User: The target is YopX protein domain-containing protein.

Target sequence: MMKVIRTPEKLDAFEWTGSTETYKKMKELSSDCKDKLYMRDGQLVVYDYMFEEEQNVEFGDFIVFEDDRIEICKPFIFDILYEEVSND

Starting minibinder: GVPLGPGYSPESIQRLIDILNQSDDERLRQRAFPRLAIKHDKLQRMADAGEYSPLIEDLIRKIGTAVSAMYNELKRRRR

Predicted structure:
């Protein structure tokens, strides 16, 4: 058995508040992802490629971009999985 | 009462729990954890709104156990 250390990697993350500016930025980032991000009837939606399932994004949820994925996290999940880093 | 929709069957939820607890595939585990939390939140909101059934109660309990276990494990690793 081999143990490895994950190298820390800075990721782009957004809190969803309904902002058009935030949506436009996320849409640009999503073009490189297998998961898809879009608006439907005023609802922000992420399509999960792996599980072939739509996920509604609620206000206050966080969206994290990693590799080809778009991950939706409830706030308490975001807090335990990620650490906010200062300016890049 | 209210239909739960795709991805909320006991079988679908159990598959995510099994991935979280037993899978050797780190990518699948990483996706299962946040997804279970999202499903738990929706089911809890339904219950809080009065949409109540033995099925919803059972799913809330089952998911809550799995999410709490992983949350506490991650919390231990951060300390």
């Amino acid at each position: 058995m081999m143990k490895v250390i994950r190298t820390p990697e800075k990721l782009d993350a957004f809190e969803w508040t309904g902002s058009t500016e935030t949506y436009k930025k996320m849409k640009e980032l999503s073009s490189d992802c297998k998961d898809k991000l879009y608006m439907r009837d005023g609802q922000l939606v992420v399509y999960d490629y792996m599980f072939e399932e739509e996920q509604n994004v609620e206000f206050g949820d966080f969206i994290v971009f990693e590799d080809d994925r778009i991950e939706i996290c409830k706030p308490f999940i975001f807090d335990i999985l990620y650490e906010e880093v200062s300016n890049d | 009462g209210v239909p739960l929709g795709p991805g909320y069957s006991p079988e679908s939820i159990q598959r995510l729990i099994d991935i979280l607890n037993q899978s050797d595939d780190e990518r699948l585990r990483q996706r299962a954890f946040p997804r279970l939390a999202i499903k738990h939140d929706k089911l809890q909101r339904m219950a809080d709104a009065g949409e109540y059934s033995p099925l919803i109660e059972d799913l809330i309990r089952k998911i809550g156990t799995a999410v709490s276990a992983m949350y506490n494990e991650l919390k231990r690793r951060r300390r």

Reply: All structures and binding outcomes here are computed predictions, not measurements.

User: What does Q30W/R35I/L74F do to the binder? Q30 grazes the target's R6, and L74 rests on its I80. R35 lies against F51, forms salt bridges with D48 and E53, and hydrogen-bonds to Q55.

Reply: Predicted affinity falls sharply. W30 meets the target's R6 and F74 its I80 and L81, while I35 keeps only F51. Lost polar contacts or added aromatic bulk could contribute, but their effects can't be separated.

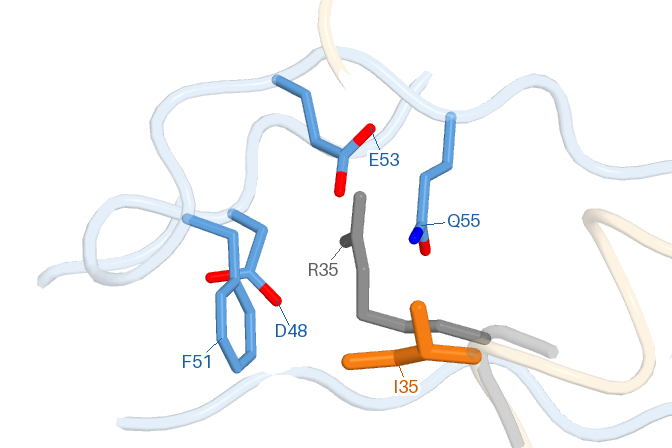
R35I beside target D48, F51, E53 and Q55, with the old side chain gray, the new one orange and target residues blue. Here and below, any dashes link polar atoms that lie close in one sampled model; the text goes by what most predictions agree on, which may be fewer bonds.

User: And P6V/G7L/K75R? In the binder's loop, P6 has no stable contact and G7 brushes target E53. K75, in helix 3, leans on target I80.

Reply: Predicted binding is essentially unchanged, so the starting design remains the current lead. V6 and L7 make no lasting contact, and R75 only skims I80, suggesting that these positions are peripheral.

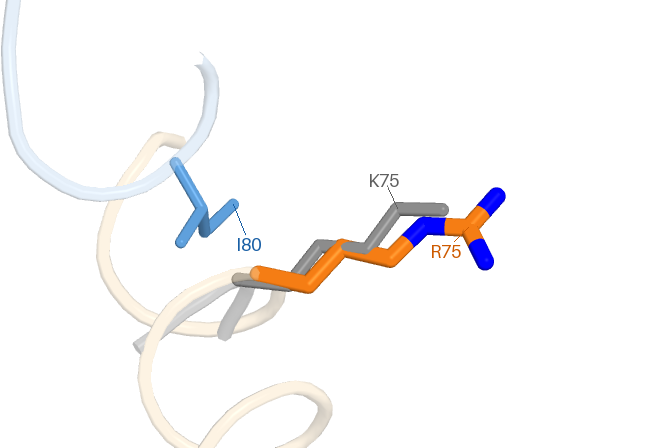
K75R next to target I80.

User: What about R31E/F33M/R78Y? R31 touches the target's M50 and like-charged R69. F33 nestles against its I77, I80 and L81, and R78 contacts I80 and hydrogen-bonds to the backbone of D79 and I80.

Reply: The modelled interaction gets much weaker, and no reliable complex emerges. Glutamate may be repelled by the target's nearby D48 and E71, and methionine may cover the hydrophobic patch less well than a ring.

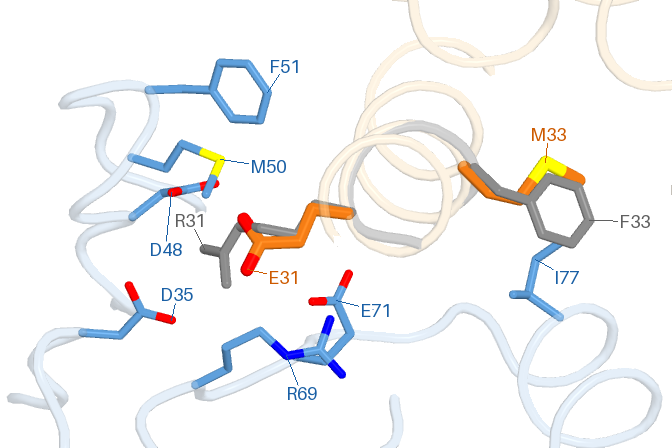
R31E and F33M overlaid on the earlier pose, near target D48, M50, E71 and I77.

User: How does R35E/A37P fare? Both lie in helix 2, where R35 pairs with target D48 and E53, and A37 sits against target F76 and I77.

Reply: It is predicted to be severely damaging, leaving the binder's placement uncertain. Glutamate would face acidic neighbours, and proline, which lacks a backbone NH, probably distorts the helix.

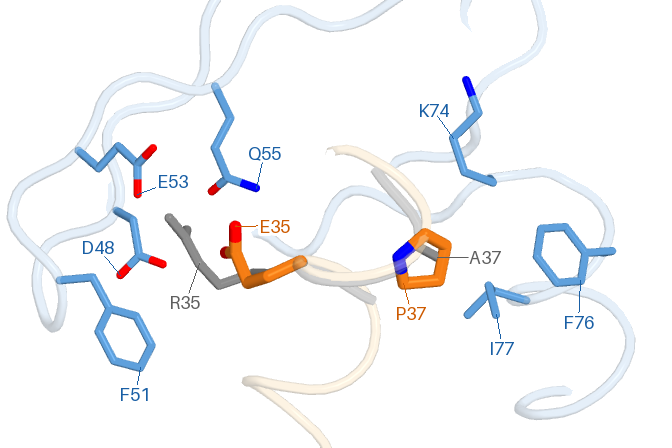
R35E and A37P overlaid on the earlier pose, with target D48, E53, F76 and I77.

User: What happens with A37S/I38D? A37 touches the target's F76 and I77, and I38 its I72 and K74.

Reply: Predicted affinity is far lower. S37 retains I77 but loses F76, while D38 gives up isoleucine's contacts and ends up near the target's negative D61. Both positions likely prefer nonpolar side chains.

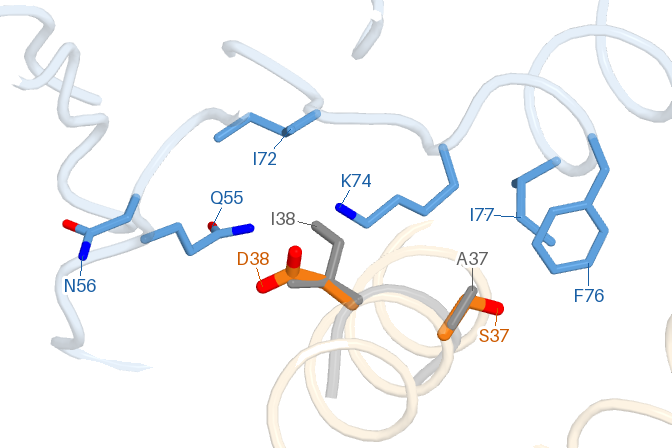
A37S and I38D with target I72, K74, F76 and I77.

User: And R35N/I38V? R35 engages the target's D48, F51, E53 and Q55, and I38 rests on its I72 and K74.

Reply: Predicted binding is improved, and this mutant becomes the current lead. N35 stays against F51 and hydrogen-bonds to E53, while V38 keeps I72 and K74 and adds Q55. Shorter side chains may seat helix 2 better, though neither mutation can be credited alone. The salt bridges at 35 appear dispensable.

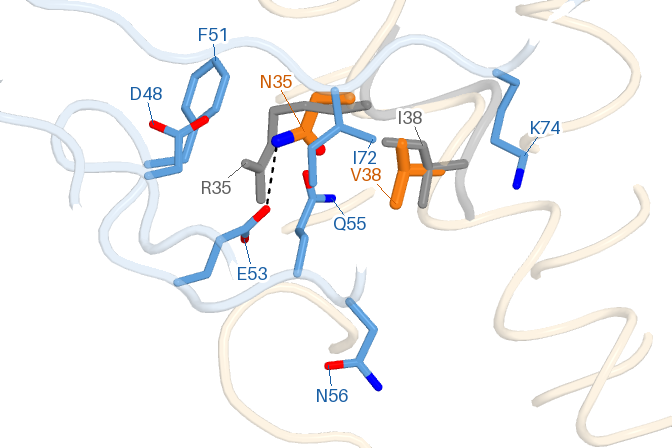
R35N and I38V among target F51, E53, Q55, I72 and K74.

User: What does S12R/R78K do to that lead? S12, in helix 1, has no regular contact. R78 lies on target I80 and hydrogen-bonds to the backbone of D79.

Reply: The modelled interaction gets far weaker, and the binder docks differently. R12 now reaches the target's I80 and L81 and pairs with E83, while K78 merely grazes E53. These contacts belong to another arrangement and don't explain which mutation prompts the shift.

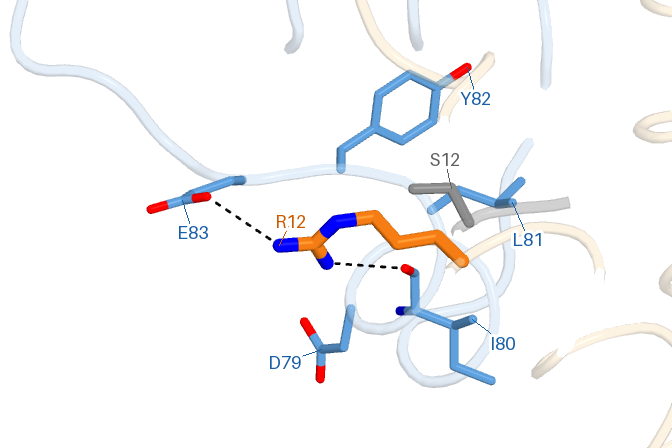
S12R near target I80, L81 and E83, with the old binder overlaid on the new pose.

User: How about L16M/R29Q/R31M? L16 touches target F51, and R29 has no consistent partner. In the current lead, R31 lies against the target's M50, F51 and R69, forms salt bridges with its D35 and D48, and hydrogen-bonds to the I70 backbone.

Reply: These mutations are predicted to be tolerated, without displacing the lead. M16 keeps F51, Q29 stays free, and M31 keeps M50, F51 and R69. The binder's R45 also pairs with target E58. Packing at 31 may matter more than positive charge.

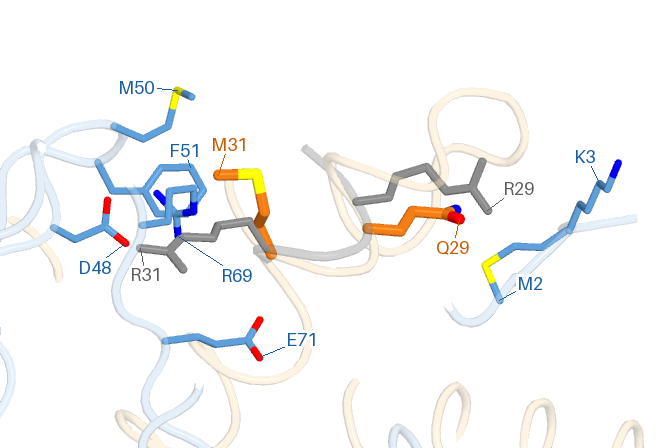
R31M and R29Q, with target D48, M50, F51 and R69.

User: What about Q30D/P34K/N35V? Q30 brushes the target's E71, P34 sits on its E71, C73 and I77, and N35 touches F51 and hydrogen-bonds to E53.

Reply: Predicted affinity hardly moves, and the lead stands. D30 pairs with the target's R6 and touches L81. K34 pairs with E71, contacts C73 and L81, and hydrogen-bonds to Y82. V35 only skims Q55, and contacts with target M50 are lost, so gains and losses may cancel.

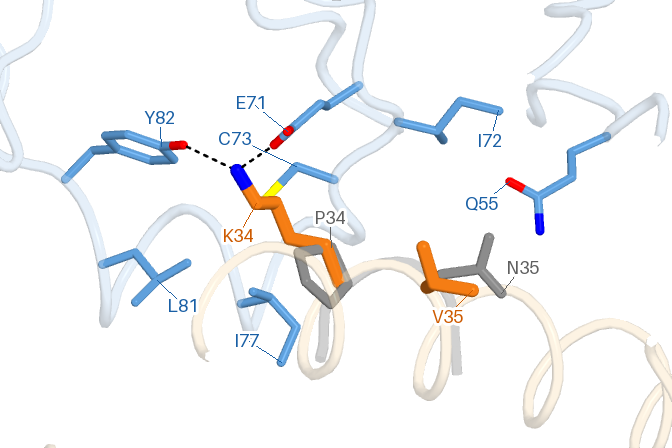
P34K and N35V with target Q55, E71, C73, L81 and Y82.

User: And F33I/D41V/R45N? F33 covers the target's I77, I80 and L81. D41 forms a salt bridge with its K74, while R45 touches E58 and sits near that same positive lysine.

Reply: Predicted binding is greatly reduced, with no dependable docking. Isoleucine may not reach as far across the hydrophobic patch, and valine cannot pair with target K74.

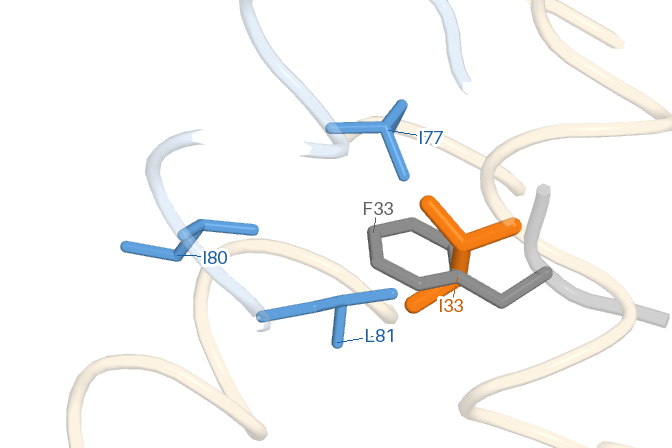
F33I overlaid on the earlier pose, beside target I77, I80 and L81.

User: What does P34A/D41N/R77E do? P34 contacts the target's E71, C73 and I77, and D41 pairs with its K74. The binder's R77 has no stable partner.

Reply: Predicted affinity falls steeply, and the model settles on no clear complex. Asparagine resembles aspartate but lacks its charge, so the lost salt bridge is a plausible cause, though the other mutations may contribute.

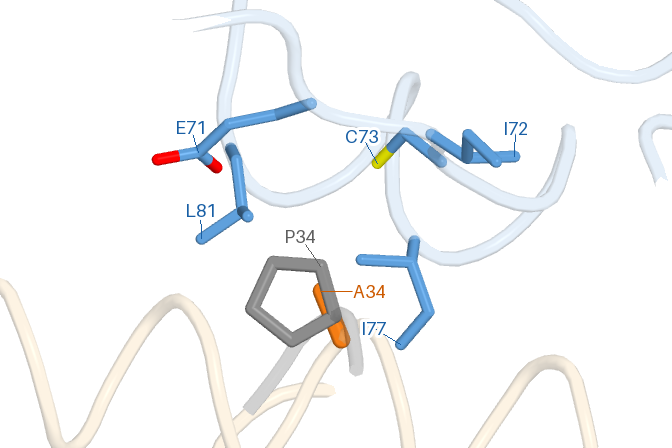
P34A with target E71, C73 and I77.

User: How does L28Y/K39F/R77F fare? L28 rests on target M50, K39 forms a salt bridge with target E53, and R77 makes no lasting contact.

Reply: This mutant is predicted to be highly damaging, and its position on the target is unresolved. Tyrosine may crowd M50, and phenylalanine cannot balance the charge of E53.

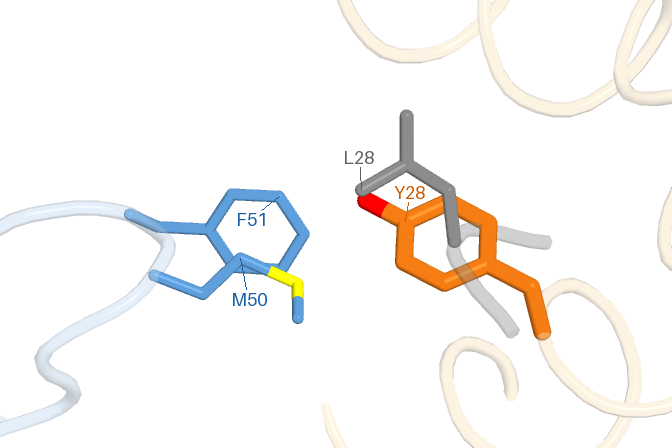
L28Y overlaid on the earlier pose, near target M50 and F51.

User: What about L16K/R31H/R78K? L16 touches target F51. R31 contacts the target's M50, F51, R69 and I70 backbone and pairs with its D35 and D48. R78 rests on I80 and bonds to the D79 backbone.

Reply: The modelled interaction gets stronger, making this the current lead, with R35N/I38V retained. K16 keeps F51 and adds a salt bridge to E53. H31 lies against D48, M50 and F51 and hydrogen-bonds to D48 and E71. K78 stays on I80 and bonds to its backbone. Elsewhere, the binder's I19 reaches target F51, and its R27 engages Y49 and D68.

Lysine and histidine probably suit this mixed nonpolar and acidic surface because they can both pack and make polar bonds, although no mutation is isolated. R78K is evidently not always harmful.

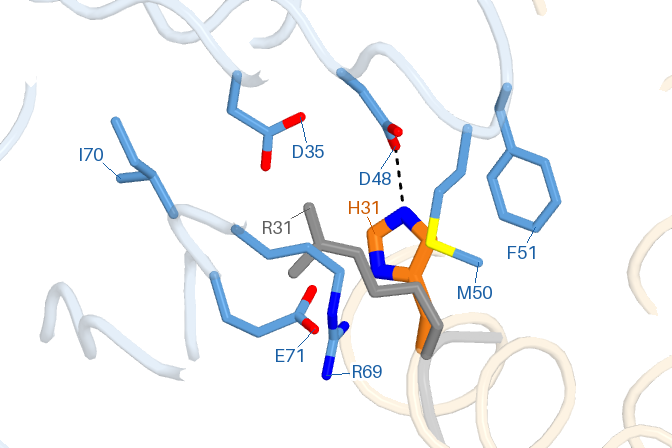
R31H among target D48, M50, F51 and E71.

User: What does S12R/P34K do on this background? S12 grazes target E53, and P34 now touches only target E71.

Reply: Predicted binding is about the same, so neither mutation is kept. R12 brushes the target's F51, E52 and E53. K34 pairs with E71, touches C73 and L81, and hydrogen-bonds to Y82. The binder's R27 trades partners and H31 loses its packing against D48, perhaps offsetting those gains. The earlier penalty with S12R seems to depend on context.

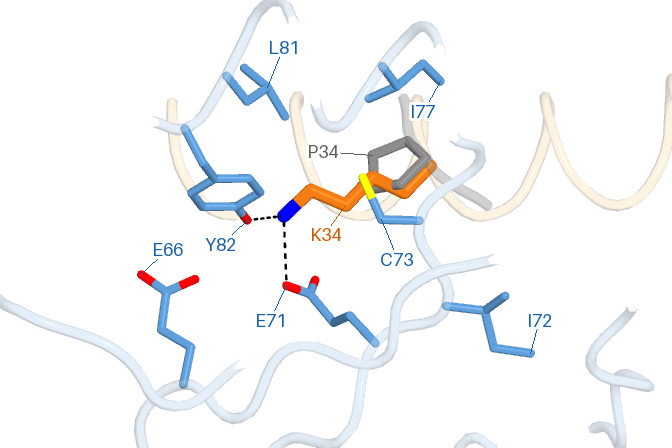
P34K with target E71, C73, L81 and Y82.

User: And Q30I/P34K/R77L? Neither Q30 nor R77 has a consistent contact, and P34 rests on target E71.

Reply: The set is predicted to be tolerated, and the current lead stays. I30 reaches target L81, L77 remains free, and K34 again engages E71, C73 and Y82. The same shifts recur at the binder's R27 and H31, so added contacts may just replace others.

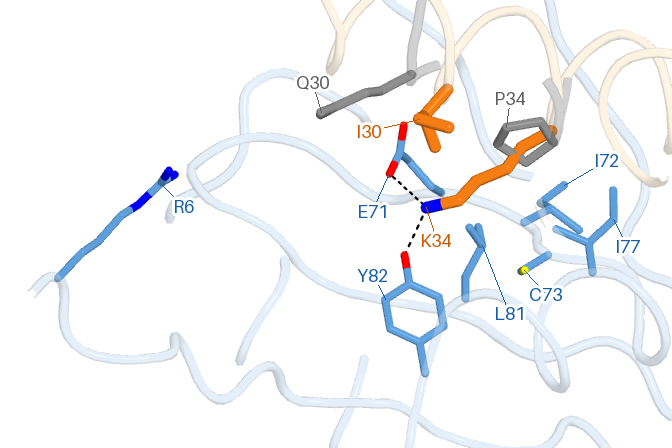
P34K and Q30I with target E71, C73, L81 and Y82.

User: What happens with K39L/D41N/L74A? K39 pairs with the target's E53 and D41 with its K74. The binder's L74 lies against target I80.

Reply: Predicted affinity is much lower, with no trustworthy binding arrangement. The charges that pair with E53 and K74 are removed, and alanine is probably too short to cover I80. Any of these could matter.

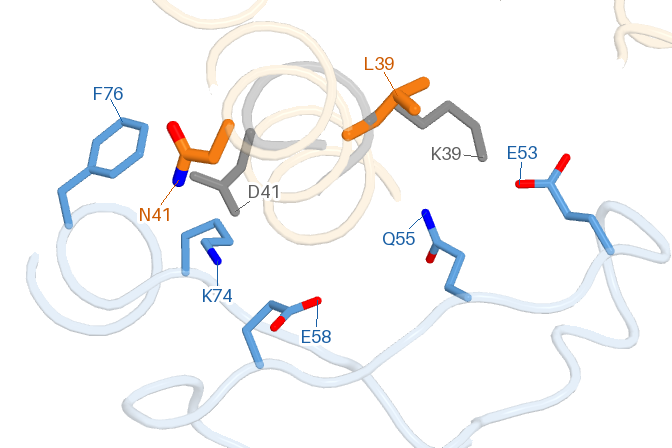
D41N and K39L overlaid on the earlier pose, with target E53 and K74.

User: Which design comes out best overall?

Reply: The one carrying L16K/R31H/R35N/I38V/R78K, whose predicted affinity is higher than the starting design's and whose interface is confidently modelled.

Final sequence: GVPLGPGYSPESIQRKIDILNQSDDERLRQHAFPNLAVKHDKLQRMADAGEYSPLIEDLIRKIGTAVSAMYNELKRRKR

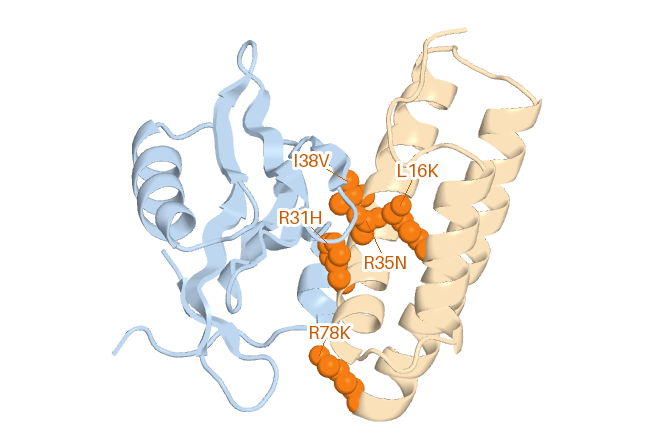
The final complex, with the target pale blue, the binder pale orange and side chains that differ from the start as orange spheres.

User: What does this target want from a binder?

Reply: The predictions favor nonpolar cover for its hydrophobic patches, with polar partners alongside. The binder's F33, A37, V67, Y71 and L74 cover the target's helical F76, I77, I80 and L81, with K78 bonding to the I80 backbone. Binder K16, I19, L28 and H31 surround the target's M50 and F51.

Along helix 2, they favor a side chain that packs at 31, ideally also hydrogen-bonding, a compact polar residue such as asparagine at 35, and a small hydrophobe such as valine at 38. K39 and D41 look worth keeping opposite the target's E53 and K74, since every mutant replacing either has far lower predicted affinity, as do those replacing F33 or L74.

The predictions disfavor acidic residues at binder positions 31, 35 and 38, and proline or serine at 37. Lysine at 34 adds contacts without a predicted gain. Because mutations always come in groups here, each single-position preference remains an inference.